# A nanobody against holo-[acyl-carrier-protein] synthase

The target is holo-[acyl-carrier-protein] synthase from Polaromonas sp.

Target sequence: MIYGVGTDICDVRRIRASLERHGERLAQKILSEAELATWKERSERWPDRGVRYLATRFSAKEAFSKAIGLGMRMPMTWRHCEISKAASGKPEIVLHGPLKDWFETRQLSVHVSVTDENEYAASFCVVEKNDF

Starting nanobody, numbered sequentially along the chain: QVQLVESGGGLVQAGGSLRLSCAASGFTGSILLMAWYRQAPGKEREWVAAILTFSDWTRYADSVKGRFTISRDNAKNTVYLQMNSLKPEDTAVYYCNVYILLRSGEIKSYWGQGTQVTVSA

This is the structural model for those sequences.
Amino acid sequence: MIYGVGTDICDVRRIRASLERHGERLAQKILSEAELATWKERSERWPDRGVRYLATRFSAKEAFSKAIGLGMRMPMTWRHCEISKAASGKPEIVLHGPLKDWFETRQLSVHVSVTDENEYAASFCVVEKNDF
Amino acid sequence: QVQLVESGGGLVQAGGSLRLSCAASGFTGSILLMAWYRQAPGKEREWVAAILTFSDWTRYADSVKGRFTISRDNAKNTVYLQMNSLKPEDTAVYYCNVYILLRSGEIKSYWGQGTQVTVSA
Repeated sequence: MIYGVGTDICDVRRIRASLERHGERLAQKILSEAELATWKERSERWPDRGVRYLATRFSAKEAFSKAIGLGMRMPMTWRHCEISKAASGKPEIVLHGPLKDWFETRQLSVHVSVTDENEYAASFCVVEKNDF
Repeated sequence: QVQLVESGGGLVQAGGSLRLSCAASGFTGSILLMAWYRQAPGKEREWVAAILTFSDWTRYADSVKGRFTISRDNAKNTVYLQMNSLKPEDTAVYYCNVYILLRSGEIKSYWGQGTQVTVSA
């Protein structure tokens, strides 16, 4: 059963401007520990790819937050909603802390698509409820 | 402008079969999700089946599992609903719903106009 669908579009230029204004603190607010490590590595080598990495993760977390119907209400937080890569290279959502517990207790699962094209990052998220 | 064209509805006897099609056109972009909904007179629109284009995920409402099969043809931007073992309770207007990632980066949801399915006893 479809529990919810969420979409988000993130302007890469606004992310770049916000990073210039706030520095690493913005990334620390949005990213999980594993994501932050990847962001630092990419930003050091290719600053533009670091900006796009942050934009894609932000849009995916926003799409997820909409798909679960919480927005930014507890237990939803950006840092607990990690976007990882499967062995295939496909994006996956890995949940942590109270958000993971909330999600699993409701027998939910999630599918995400993440795209960055031109000046935008766009994400699409489907959450389903696994009932018998 | 995006257009969804549904076809394949009609009148059929209980136990019969129908195949619905929904072709999406008038856009540059990618379809992400294709779904079928139905609405019987005096009832709320209910979800029937869905398919993602970026995974092997398909799902069905409990009332249609084992009888209905959703499929897609990405080259034609078309979703299908094969409906077997039809029951009078399946009588409804069937709507396709698609989510499209447009070239602009926007993701929008679109609805078809619906196709009538009537299953006689």

All structures here are computed, and whether a change strengthens, weakens or preserves binding is a prediction rather than a measurement.

## CDR2 and CDR3 against the target's strands

The first variant combines F54Y and Y99R, and it is predicted to fall far short of the baseline, which is the starting design. In the baseline, the binder's Phe54 in CDR2 rests on the target's His111, Val112, Ser113 and Phe124, while Tyr99 in CDR3 lies against the target's Val5 and Phe124. The variant has no reliable modelled pose. A hydroxyl at 54 or a charge at 99 could be costly to bury, but the pair does not separate the two effects.

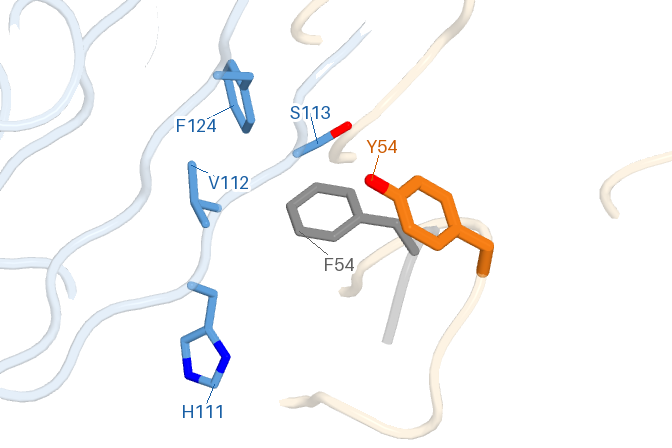
F54Y laid onto the baseline pose, with the old side chain gray, the new one orange, and the target's His111, Val112, Ser113 and Phe124 blue. The close-ups each come from a single predicted structure, whose polar contacts are dashed; the description keeps to bonds found in a majority of the models.

What S104G does, in the prediction, is leave binding about as it was. The binder's Ser104 only grazes the target's Ile9 and Tyr120, and glycine does the same, so the serine side chain seems to contribute little. The baseline keeps serine.

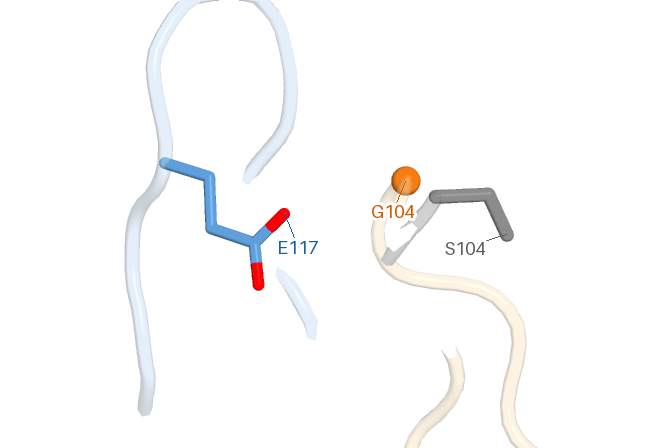
S104G, shown with the target's Glu117.

Versus the baseline, a variant with E106S and I107Y is expected to bind far worse. The binder's Glu106 merely brushes the target's Ile9, whereas Ile107 sits against the target's Thr7 and Phe124. No dependable pose remains. A large ring replacing the closely placed isoleucine is the likelier cause, though neither change is isolated.

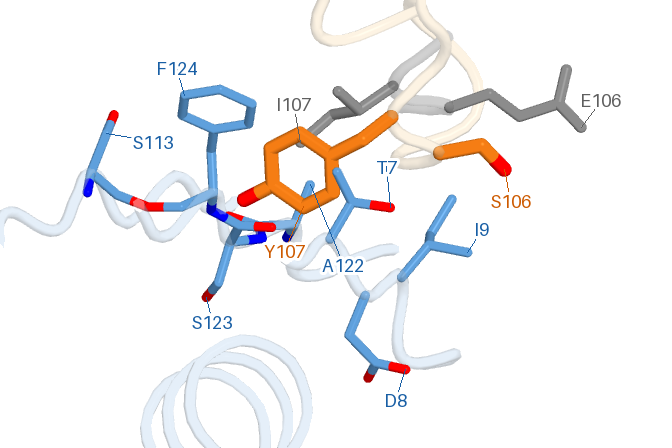
E106S and I107Y laid onto the baseline pose, near target residues including Thr7, Ile9 and Phe124.

## CDR3 around the target's Phe124

With Y99I as the change and the baseline as the reference, the prediction is far worse. The tyrosine's contacts with the target's Val5 and Phe124 give way to an uncertain placement of the whole binder. Isoleucine is hydrophobic but shorter and branched, which suggests that nonpolar character alone cannot replace the flat ring.

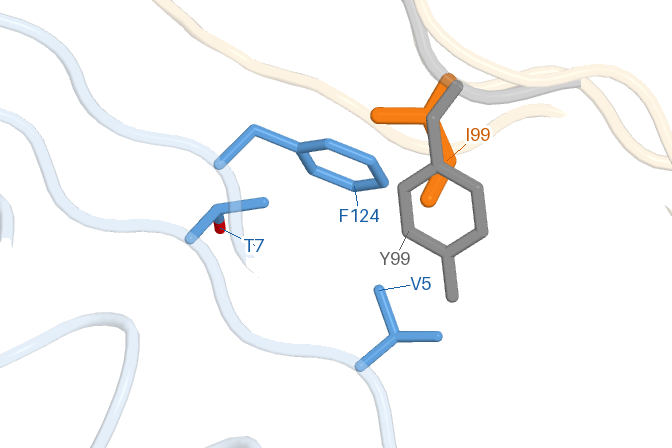
Y99I, shown with the target's Val5, Thr7 and Phe124.

Assessed on its own, I107L is predicted to underperform the baseline by a wide margin. Leucine has the same size as isoleucine, with its branch one carbon farther from the backbone, yet the complex can no longer be modelled with confidence. The fit against the target's Thr7 and Phe124 apparently depends on exact shape.

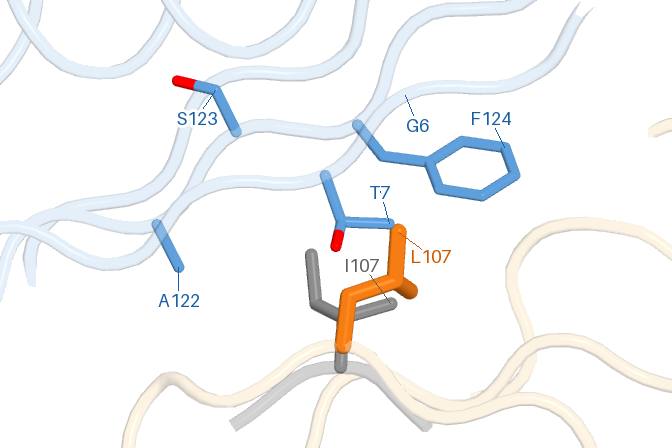
I107L laid onto the baseline pose, near target residues including Thr7, Ala122 and Phe124.

What Y99I and G105V do together is sharply reduce predicted binding. The binder's Gly105 lies at the fringe of the target's Ile9 and Ala122, and the variant has no settled pose to show what valine would do there. Since Y99I alone causes a large loss, the pair says little about position 105.

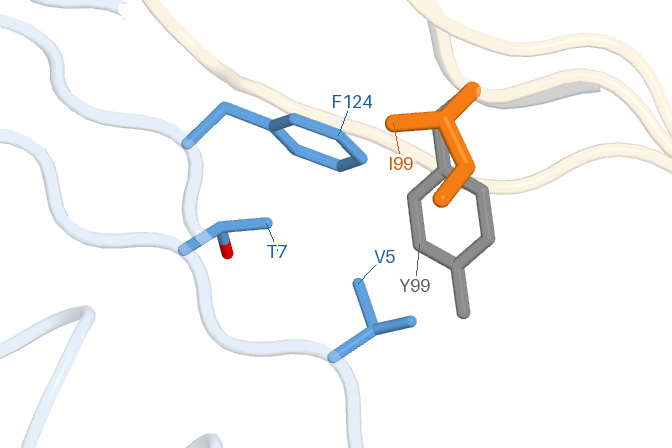
Y99I from the variant with G105V, laid onto the baseline pose beside the target's Val5, Thr7 and Phe124.

Versus the baseline, Y99W is computed to bind far worse. Tryptophan keeps an aromatic surface at the position facing the target's Val5 and Phe124, but no trustworthy pose results. The site seems to select for the dimensions of tyrosine, or perhaps its hydroxyl, beyond aromaticity itself.

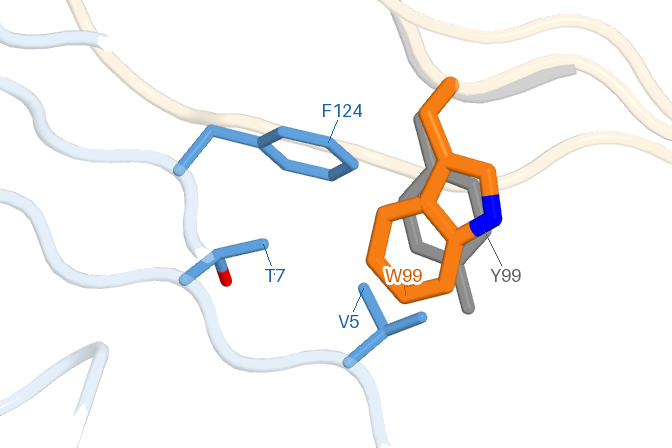
Y99W laid onto the baseline pose, with the target's Val5, Thr7 and Phe124.

For S104L with I107Y, the prediction comes out far below the baseline. The light contact from 104 and the close one from 107 both give way to an unresolved binding mode. Tyrosine at 107 now appears in a second large loss with a different partner, which points toward it without clearing the leucine.

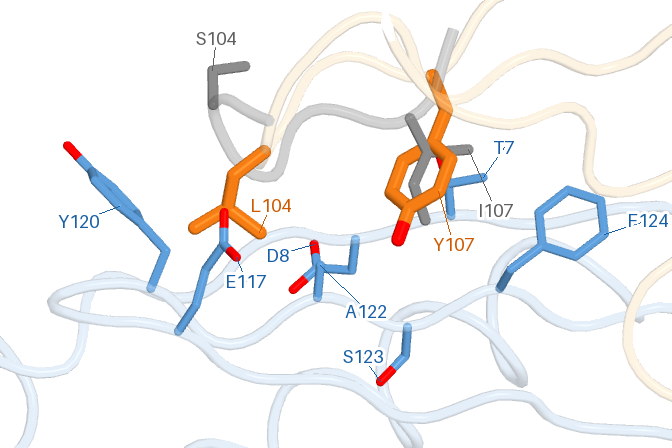
S104L and I107Y, shown with target residues including Thr7, Tyr120 and Phe124.

Assessing Y99N gives a binder predicted to trail the baseline badly, again without a secure pose. Asparagine is small and polar, with little surface to offer the target's Val5 and Phe124. As with isoleucine and tryptophan, the likely problem is a failure to reproduce tyrosine's fit.

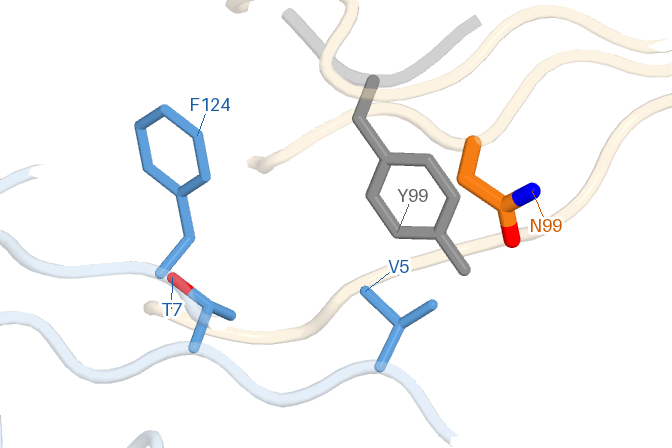
Y99N, shown with the target's Val5, Thr7 and Phe124.

## Contacts along the strand from His111 to Thr115

What L101D does is greatly weaken predicted binding. The binder's Leu101 leans on the target's Thr115, and with aspartate the binder has no well-defined placement. Threonine offers a methyl group as well as a hydroxyl, so the change probably trades a useful nonpolar contact for a charge that is costly to remove from water.

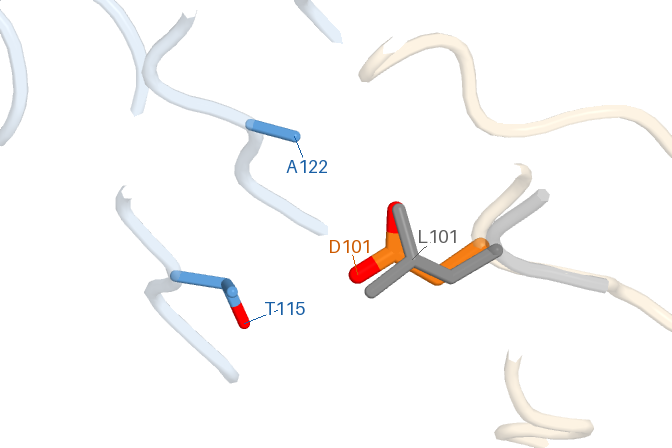
L101D laid onto the baseline pose, with the target's Thr115 and Ala122.

Versus the baseline, F54V is expected to bind far worse. Phenylalanine spans the target's His111, Val112 and Ser113 and reaches Phe124, whereas the valine variant yields no credible pose. Valine is presumably too short to cover that surface, and this time the loss belongs to position 54 alone.

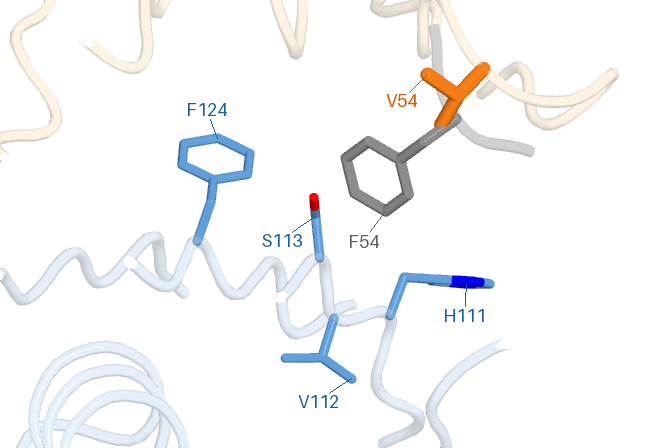
F54V laid onto the baseline pose, with the target's His111, Val112, Ser113 and Phe124.

## The edges of the interface and their neighbours

With R103S and E106A set against the baseline, the prediction is worse. The binder's Arg103 skims the target's Asn118, while serine makes no steady contact, and Ala106 brushes the target's Ile9 just as glutamate does. Over in CDR2, Phe54 loses its contact with the target's His111. A small shift of the binder is possible, but the local contacts do not explain that distant effect or identify the change responsible.

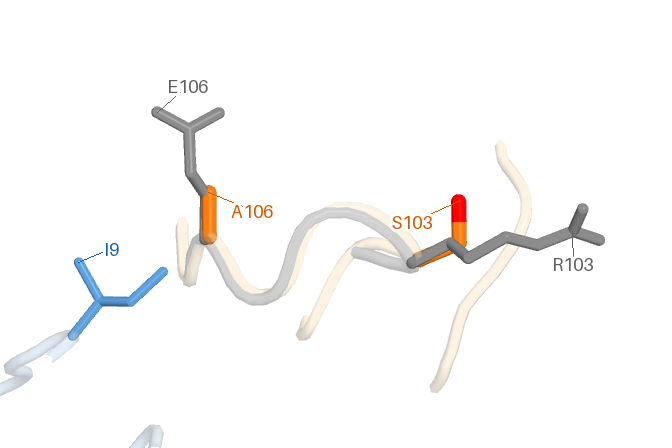
R103S and E106A, shown with the target's Ile9.

Assessed as a pair, L52I and Y99S are predicted to perform far below the baseline. The binder's Leu52 normally rests on the target's His111, and the variant cannot be placed reliably. Given the other replacements of Tyr99, removing its ring could account for the whole loss, leaving the effect of Ile52 unknown.

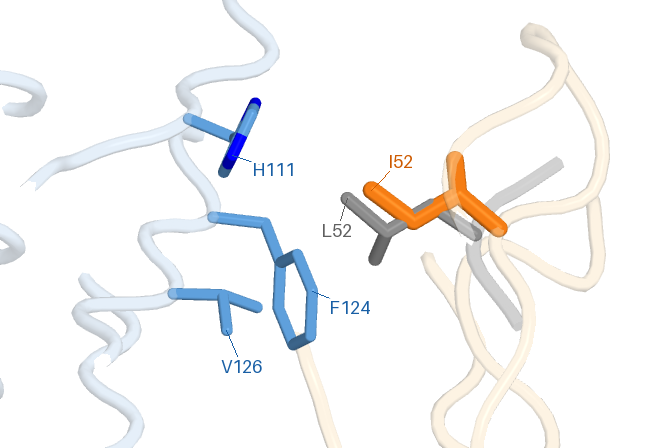
L52I from the variant with Y99S, laid onto the baseline pose beside the target's His111, Phe124 and Val126.

What A50K and Y99I do in combination is cut predicted binding steeply. The binder's Ala50 has only a glancing contact with the target's Ile2, and no firm pose shows where lysine would go. The pair does not make up for the loss already seen with Y99I, and lysine's own effect stays hidden.

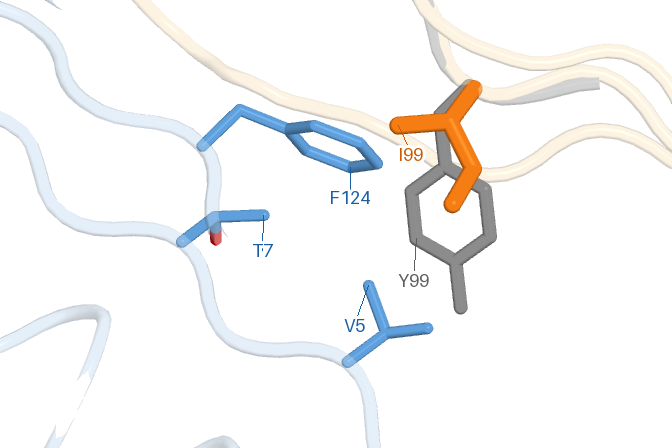
Y99I from the variant with A50K, laid onto the baseline pose beside the target's Val5, Thr7 and Phe124.

Versus the baseline, S55Y with I107P is modelled as binding far worse, with no convincing pose. The binder's Ser55 is only just in contact with the target's His111. Proline at 107 removes the isoleucine shape that fits Thr7 and Phe124 and also constrains the backbone, making it the stronger suspect, though Tyr55 is not tested alone.

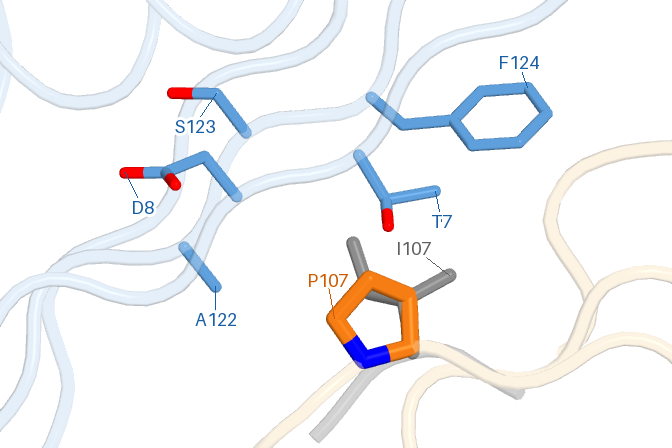
I107P from the variant with S55Y, laid onto the baseline pose near target residues including Thr7, Ala122 and Phe124.

With G105L as the change, the prediction is far better than the baseline. Glycine, with no side chain, scarcely reaches the target's Ile9 and Ala122, whereas leucine settles against the target's Glu117 and Tyr120. It probably gains by covering the tyrosine ring and the methylene groups of the glutamate, adding buried surface without replacing an established contact. This variant becomes the baseline.

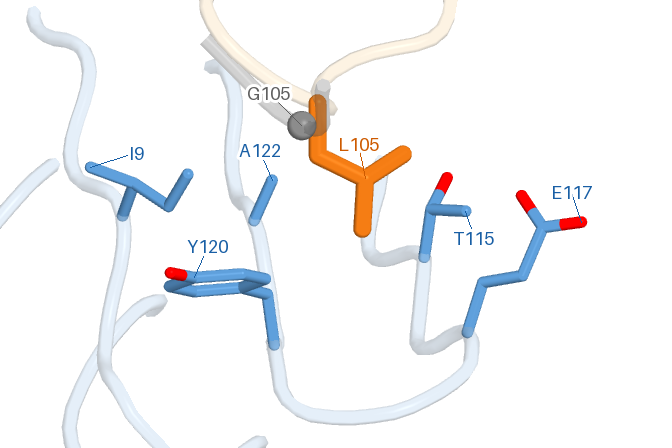
G105L, shown with the target's Ile9, Thr115, Glu117, Tyr120 and Ala122.

## CDR1 and CDR2

Assessed on the new baseline, L33M with S55R is predicted to outperform it. In the binder's CDR1, Leu33 contacts the target's Phe124, and the longer, flexible methionine keeps that contact while also reaching Ile2. In CDR2, Ser55 only brushes the target's Lys90 and His111, whereas arginine lies along Lys90 and forms hydrogen bonds to the backbone of the target's Pro91 and Val112. Those bonds may offset the proximity of two positive side chains. Either change or both could supply the gain, and both are carried forward in the baseline.

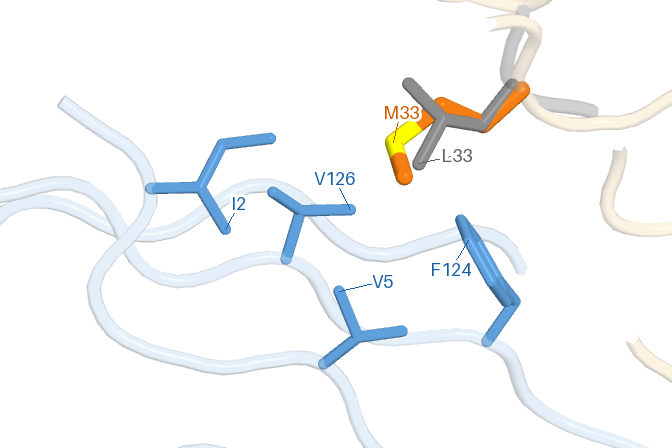
L33M from the variant with S55R, shown with the target's Ile2, Val5, Phe124 and Val126.

What L32Q and L52K do together is lower predicted binding drastically. The binder's Leu32 lies against the target's Phe124 and Leu52 against His111, and replacing both leaves the pose undetermined. Putting an amide and a charge into nonpolar contacts is a plausible cause, though their shares are unknown. The baseline keeps both leucines.

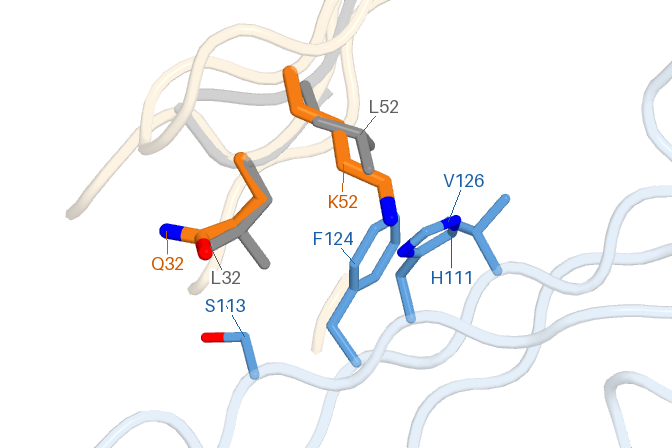
L32Q and L52K laid onto the baseline pose, with the target's His111, Ser113, Phe124 and Val126.

## The complete interface

The best design carries L33M, S55R and G105L. It is predicted to bind far better than the starting nanobody, and its interface is modelled with confidence.

Final sequence: QVQLVESGGGLVQAGGSLRLSCAASGFTGSILMMAWYRQAPGKEREWVAAILTFRDWTRYADSVKGRFTISRDNAKNTVYLQMNSLKPEDTAVYYCNVYILLRSLEIKSYWGQGTQVTVSA

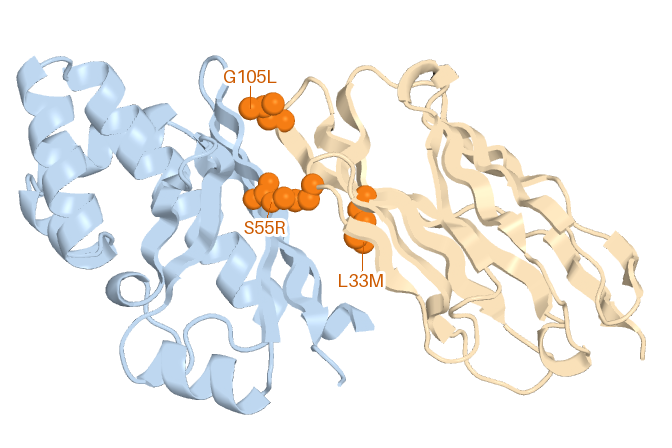
The whole final complex, with the target pale blue, the binder pale orange, and the side chains that differ from the start as orange spheres.

The predictions favor a binder that closely covers the exposed face of the target's strands, centred on Phe124. The binder's Leu32, Met33, Phe54, Tyr99 and Ile107 all meet that residue. Single changes support keeping tyrosine at 99, isoleucine at 107, a large ring such as phenylalanine at 54, and a nonpolar side chain such as leucine at 101, opposite the target's Thr115. The case for leucine at 32 and 52 rests on paired changes.

Around this core, the binder's Trp47 covers the target's Met1 and Ile2. Its Trp57 lies against Ile2 and hydrogen-bonds to His111 and Glu128, and its Arg59 forms a salt bridge with Glu128. None of these is varied, so their importance is inferred from the model alone. The same holds for a possible liability, the binder's Asp62 close to the target's like-charged Asp131.

The predicted gains come from extending contact outward. Leucine at 105, against the target's Glu117 and Tyr120, has the clearest support. Methionine at 33, reaching Ile2, and arginine at 55, bonding to the target's backbone, are favored as a pair. The predictions argue against putting charge into the nonpolar contacts, shrinking the aromatic side chains, or assuming that a similar residue will do at 99 or 107. Even the periphery calls for care, since position 104 tolerates glycine but trimming 103 and 106 together carries a predicted cost.